User: The target is a bacterial DUF493 domain-containing protein.

Target sequence: MDEKKLNQLKAVLDETMEWPSPYVFKFIVPVDQKESLIALVGDADVSFRPSKKGNYMSITVKKHLQSSEDVITIYLRVSSIEGIISL

Starting nanobody, numbered sequentially: QVQLVESGGGLVQPGGSLRLSCAASGITISDAYMGWYRQAPGKQRELVARSHTGGSPTYADSVKGRFTISRDNDKSTVYLQMNSLKPEDTAVYYCNILSIRGGYEHVVTSWGQGTQVTVSS

This is the structural model for those sequences.
């Protein structure tokens, strides 16, 4: 995880976004981590697409957020998932 | 390099309409946040409208029902249709892009130079 880039994202969001706002996260996770991701992102509109080989899932999370800190918090939470890729 | 070029500003009478365009180059807009902001003399820049990648557009309360943001991804262009214009809409209008790729690994933002909109009788 790159804290410098995460702080840069927060600064840009603070400059350009108004809150509350809809926000979209996209992830790739191992299939056995699906429920972990759902728990970590909380109350959200979540959709899934399995990989062709079935080892991974593409997950889109649409969530209405109150601040740029909420965005950062989600990234920090999901970083605990081994094998996660943020898109 | 990312460049945004606004056009379509001008002088218009109250009740009139204008359509602003913002052409983007050097970047794909299909999964970017695109926004229109405005700044009147002596005032802070304010959000007018934002086109989201995953939701309905956001509008400032002062323009709801009168302004419509839209985009044409094939032309890399975002539009602001401004109807029922009022003198208080007079401002320089700016386009902004926010592109986030690889989660937070690549964050790109850019502003246009602005286009003047003047609403006067």
């Amino acid at each position: 995880m790159d804290e410098k880039k995460l702080n840069q994202l927060k600064a840009v969001l603070d400059e350009t976004m108004e809150w509350p706002s809809p926000y979209v996260f996209k992830f790739i996770v191992p299939v056995d981590q699906k429920e972990s991701l759902i728990a970590l992102v909380g109350d959200a509109d979540v959709s899934f697409r399995p990989s062709k080989k079935g080892n991974y899932m593409s997950i889109t999370v649409k969530k209405h957020l109150q601040s740029s800190e909420d965005v950062i918090t989600i990234y920090l939470r999901v970083s605990s998932i081994e094998g996660i890729i943020s898109l | 390099q990312v460049q945004l070029v606004e056009s379509g500003g001008g002088l218009v009478q109250p009740g009139g309409s204008l359509r602003l365009s913002c052409a983007a180059s050097g970047i794909t807009i299909s999964d970017a946040y695109m926004g229109w902001y405005r700044q009147a003399p002596g005032k802070q820049r304010e959000l007018v409208a934002r086109s989201h990648t995953g939701g309905s557009p956001t509008y400032a309360d002062s323009v709801k029902g009168r302004f419509t943001i839209s985009r044409d991804n094939d032309k890399s262009t975002v539009y602001l249709q401004m109807n029922s214009l009022k003198p208080e809409d007079t401002a320089v209008y700016y386009c902004n892009i926010l592109s986030i790729r690889g989660g937070y690994e690549h964050v790109v933002t850019s502003w246009g130079q602005g286009t003047q909109v003047t609403v006067s009788s």

Model: All structures and effects on binding discussed here are computed predictions, not laboratory measurements.

User: What does G54S+I100V do to the nanobody? Its G54, in CDR2, grazes target V24 and K62, and I100, in CDR3, packs against target L9.

Model: The variant is predicted to be neutral, so the starting design remains the incumbent. Serine still only grazes its neighbors, and valine still reaches L9, apparently sufficing despite being shorter. Binder Y33 gains a hydrogen bond to the target's V24 backbone.

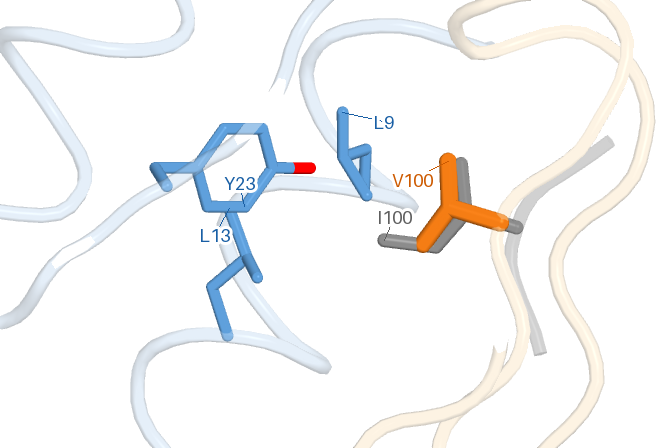
I100V beside target L9, L13 and Y23, with the old side chain gray, the new one orange and target residues blue. Only one of the repeated predictions is pictured each time, with dashes for its possible hydrogen bonds; the description keeps to bonds found in a majority of the models.

User: And Y33V+G54L+V107Q? Besides G54, this changes Y33 in CDR1, which rests on target Y23, and V107 in CDR3, which contacts target L9 and V12.

Model: It comes out far behind in the prediction, with no reliable binding pose. Losing an aromatic ring or putting a polar amide against hydrophobic residues could each hurt, but the effects cannot be separated.

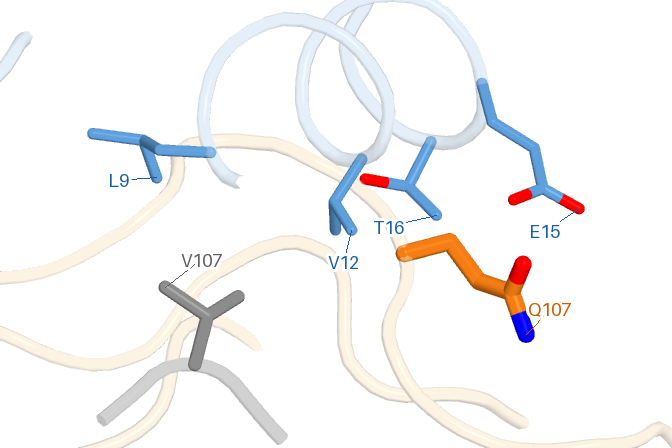
V107Q laid onto the earlier design's pose, with target L9, V12, E15 and T16.

User: What about L98V+Y104H, both in CDR3? L98 touches target V12. Y104 lies against target D2, K5, L6, L9 and Y75 and hydrogen-bonds to the D2 backbone.

Model: This is predicted to diminish binding sharply, and the placement becomes uncertain. Both replacements are smaller and histidine is more polar, so they may cover this largely hydrophobic helical surface poorly.

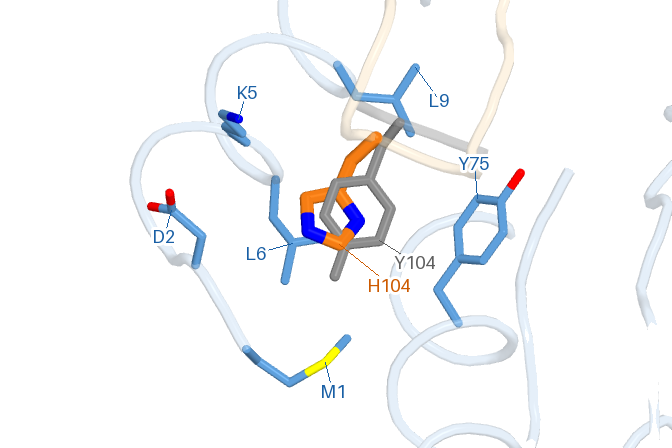
Y104H with target M1, D2, K5, L6, L9 and Y75.

User: How does E105R fare? This CDR3 glutamate makes a salt bridge and a backbone hydrogen bond with target K5, and sits near the like-charged target D2.

Model: The charge reversal is predicted to be harmless, though no improvement, and the incumbent stays. The backbone bond survives, while the salt bridge and the repulsion both disappear, perhaps offsetting each other.

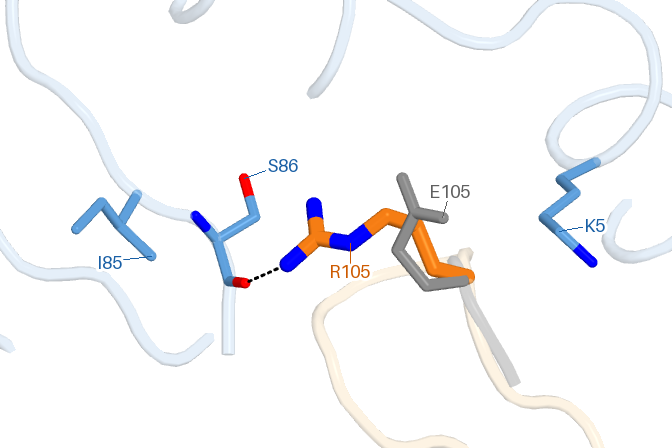
E105R with target K5, I85 and S86.

User: What happens with Y33F+T53I? Y33 leans on target Y23, while T53 in CDR2 only brushes target V24.

Model: The pair is predicted to be deleterious and yields no dependable pose. Phenylalanine keeps the ring but has no hydrogen-bonding group, and isoleucine adds nonpolar bulk. Either might be responsible.

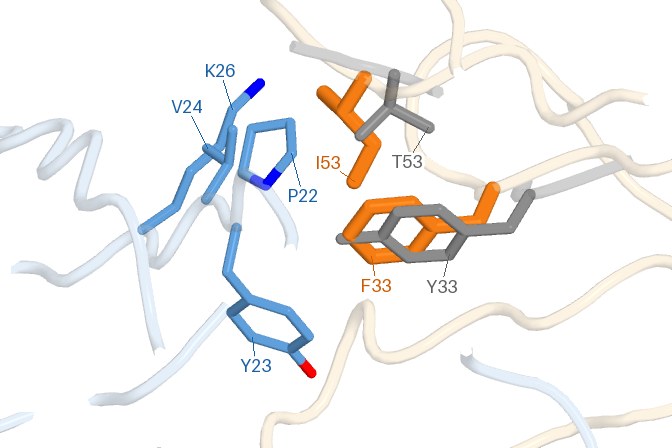
Y33F+T53I with target P22, Y23, V24 and K26.

User: Consider L98Q+G103L+Y104F. L98 contacts target V12, Y104 spans the target's first helix and Y75, and G103 in CDR3 shares a backbone hydrogen bond with target L87.

Model: Binding is predicted to diminish greatly, with no trustworthy arrangement of the complex. Position 98 turns polar, 104 loses its hydroxyl, and a side chain at 103 may alter the loop's shape. None can be singled out.

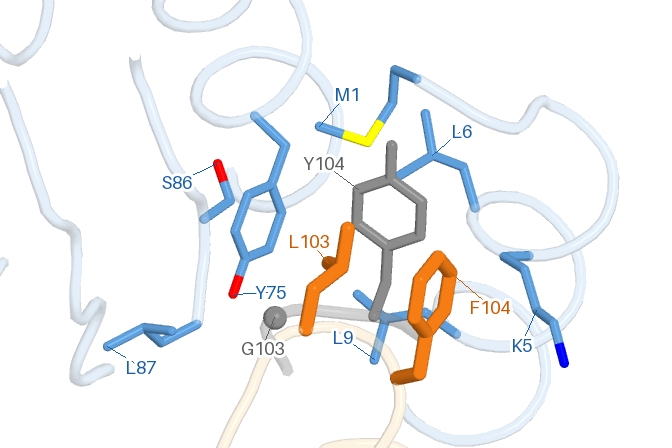
G103L+Y104F with target K5, L6, L9, Y75, S86 and L87.

User: And Y33V+R101A+G102Y? Y33 meets target Y23. In CDR3, R101 skims target L87, and G102 skims target S86 and L87.

Model: This variant comes out well behind in the prediction and cannot be placed reliably. Valine at 33 again accompanies a large loss, suggesting the ring matters, although the CDR3 substitutions could also disturb their loop.

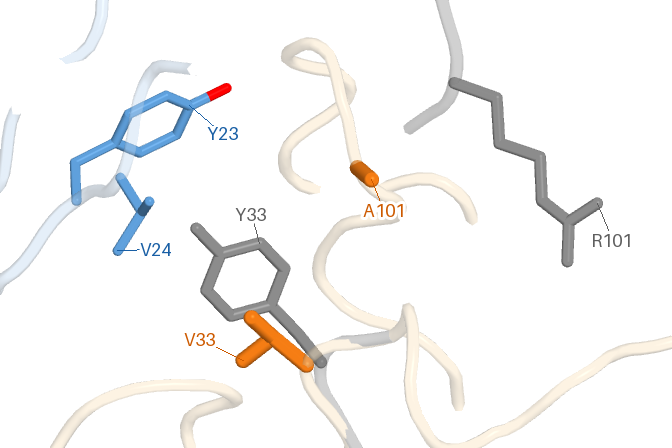
Y33V+R101A laid onto the earlier design's pose, with target Y23 and V24.

User: What of Y33L+L98I+G103D? The original residues contact target Y23, V12 and the L87 backbone, respectively.

Model: The combination is predicted to be very harmful, leaving the pose unresolved. Leucine lacks tyrosine's flat face, isoleucine branches differently from leucine, and aspartate brings charge toward nonpolar surface. Any of these could contribute.

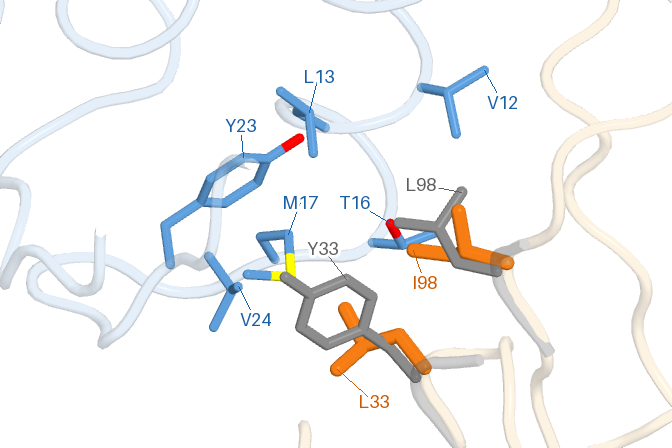
L98I+Y33L laid onto the earlier design's pose, with target V12, L13, T16, M17 and Y23.

User: How about Y33F+R50T+N96M? Y33 sits against target Y23. R50 in CDR2 hydrogen-bonds to the target's T16 backbone and lies on M17, while N96 in CDR3 grazes target T16.

Model: It comes out behind in the prediction, without a credible pose. Threonine is probably too short to reproduce arginine's contacts, but Y33F and N96M cloud the attribution.

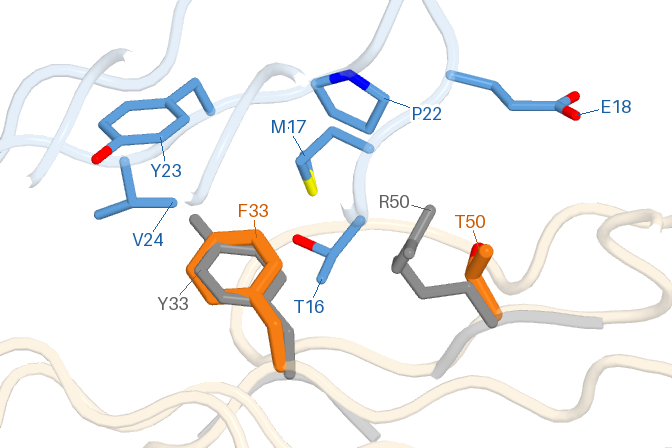
Y33F+R50T laid onto the earlier design's pose, with target T16, M17, E18 and Y23.

User: What does I100V do alone, given isoleucine's contact with target L9?

Model: It is predicted to be neutral and is not kept. Valine preserves that contact, and binder Y33 again bonds to the target's V24 backbone. Isoleucine's extra carbon seems to add little here.

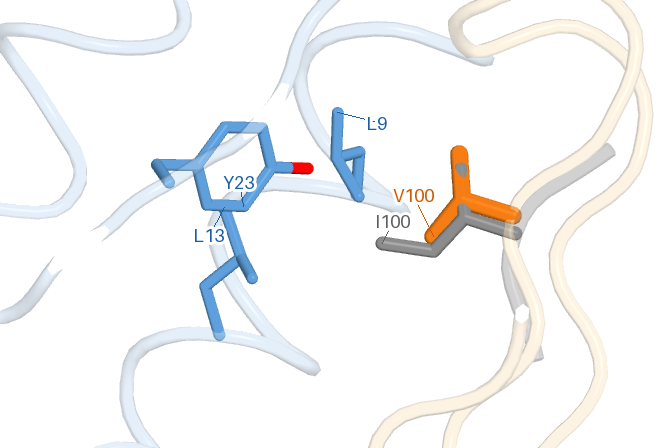
I100V with target L9, L13 and Y23.

User: And G54L+N96H? G54 lies at the edge of target V24 and K62, and N96 at the edge of target T16.

Model: The prediction puts this level with the incumbent, which stays. Leucine now packs against V24 and histidine against T16, so added contact does not guarantee a gain. Leucine's acceptance here suggests that G54L was not the main problem in Y33V+G54L+V107Q.

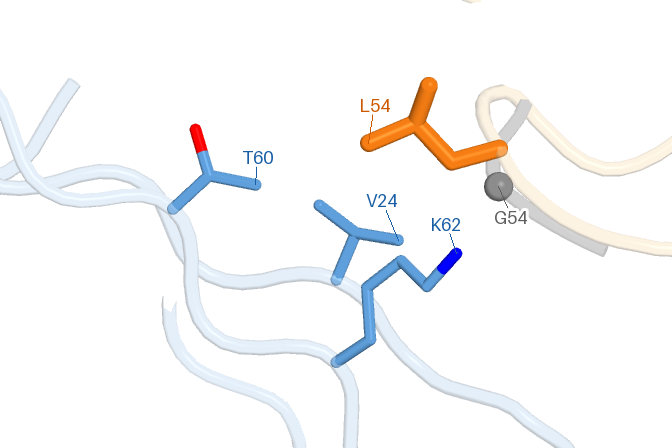
G54L with target V24, T60 and K62.

User: What about G55L? This CDR2 glycine has no consistent contact with the target.

Model: G55L is predicted to boost binding and becomes the incumbent. Leucine settles against target P22, V24 and K62, and binder Y33 gains the bond to the V24 backbone. Neutral variants also have that bond, so the likelier cause is leucine covering an unused strand surface, where proline, valine and lysine's hydrocarbon stem offer nonpolar packing.

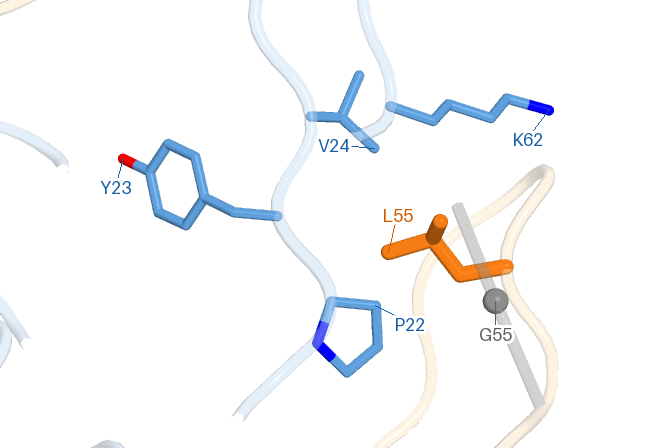
G55L with target P22, Y23, V24 and K62.

User: On that background, what does R50T+L55Y do? R50 engages target T16 and M17, and L55 covers target P22, V24 and K62.

Model: It is predicted to be strongly deleterious, with no convincing pose. Both variants containing R50T lose ground, pointing toward a role for arginine, though tyrosine may also fit poorly at 55.

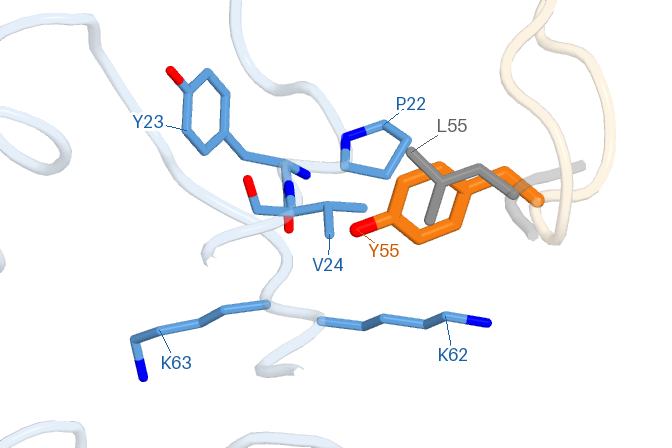
L55Y with target P22, Y23, V24, K62 and K63.

User: How does G54Q+T109M compare? In the incumbent, G54 has a backbone hydrogen bond with target K62, and T109 in CDR3 touches target V12.

Model: It comes out ahead in the prediction, and both substitutions carry forward. Glutamine keeps the bond and adds packing on V24, while methionine reaches target T16 as well as V12. Longer, flexible side chains plausibly fill out the interface, though their separate contributions are unknown.

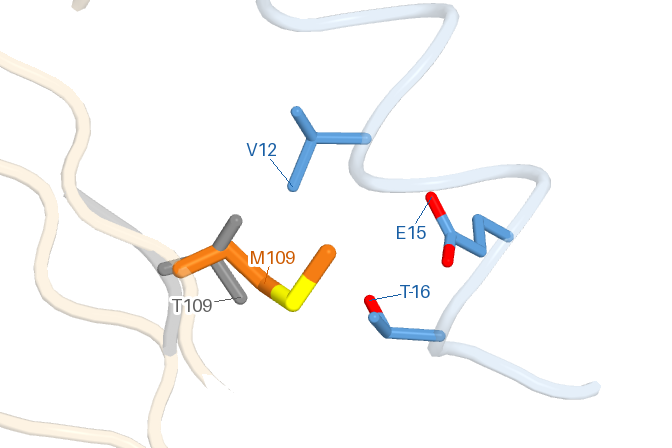
T109M with target V12, E15 and T16.

User: What about Y104W? The tyrosine now contacts target M1, D2, K5, L6, L9 and Y75, and bonds to the D2 backbone.

Model: This substitution is predicted to be harmful, so the incumbent holds. Tryptophan keeps most of the packing but loses both the contact and the bond with D2, which may explain the drop in this loop context. Binder E105 is no longer close to D2, but that relief apparently does not compensate.

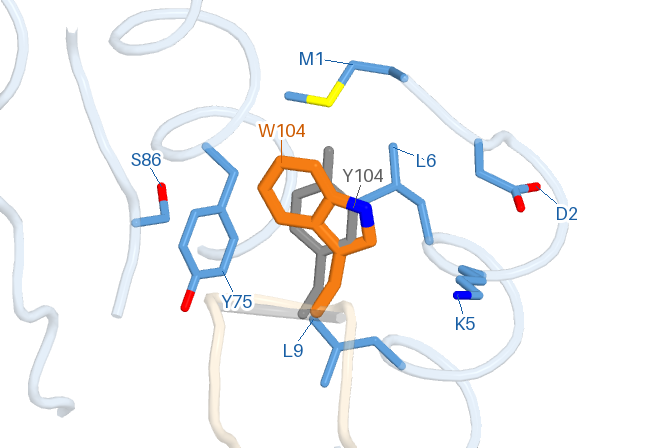
Y104W with target M1, D2, K5, L6, L9 and Y75.

User: And Y33W+G103F+Y104W? Y33 contacts target Y23 and bonds to the V24 backbone, G103 makes backbone bonds with target S86 and L87, and Y104 lies on the first helix and Y75, bonded to D2.

Model: Together they are predicted to be beneficial, giving a new incumbent. W33 gives up the bond but covers target M17 and Y23. F103 trades its backbone bonds for a mostly hydrophobic patch of target F27, Y75, V78, S79, I84 and S86. W104 shifts toward target L76 and S79, retaining K5, L6 and Y75. Elsewhere, binder G102 bonds to the target's S86 backbone, I100 reaches target Y75, and T58 meets target P22.

Since Y104W alone is unfavorable, the gain presumably depends on one or both partners, perhaps through F103 repositioning the loop.

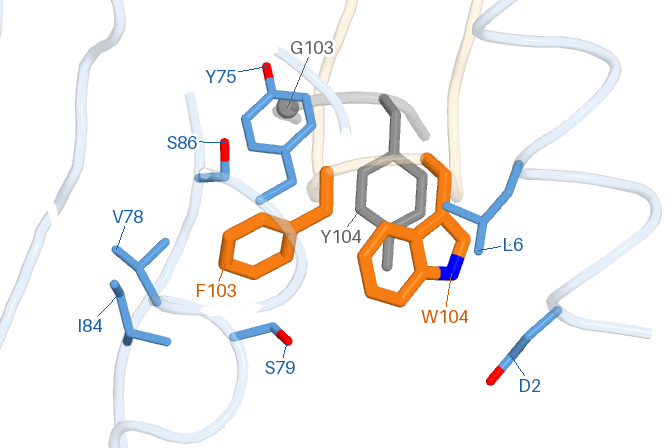
Y104W+G103F with target D2, L6, Y75, V78, S79, I84 and S86.

User: Which design is best overall?

Model: The one carrying Y33W+G54Q+G55L+G103F+Y104W+T109M. It comes out far ahead of the start in the prediction, with a confidently modelled interface.

Final sequence: QVQLVESGGGLVQPGGSLRLSCAASGITISDAWMGWYRQAPGKQRELVARSHTQLSPTYADSVKGRFTISRDNDKSTVYLQMNSLKPEDTAVYYCNILSIRGFWEHVVMSWGQGTQVTVSS

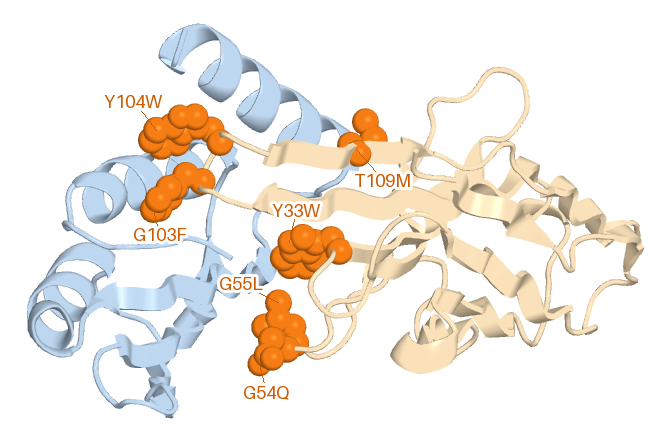
The final complex, target pale blue and binder pale orange, with side chains that differ from the start as orange spheres.

User: What does this target want from a binder?

Model: The predictions favor broad hydrophobic coverage supported by backbone hydrogen bonds. In the binder's CDR3, they favor aromatic F103 and W104 together around target Y75, and nonpolar L98, I100, V107 and M109 along the helix bearing target L9, V12 and T16. On the strand side, they favor a large aromatic at binder 33 against target Y23, and leucine at 55 over target P22 and V24, the clearest single gain.

The best model also keeps binder Y37 and R50 bonded to the target's T16 backbone, with framework R45 and W111 engaging target E15. Binder position 54 accepts varied side chains, 100 tolerates valine, and 105 tolerates either charge.

The predictions argue against Y104W alone. They also disfavor variants with aliphatic residues or phenylalanine at 33, threonine at 50, replacements for L98, glutamine at 107, leucine or aspartate at 103, or histidine or phenylalanine at 104. Those warnings are less certain, because each comes from combined substitutions.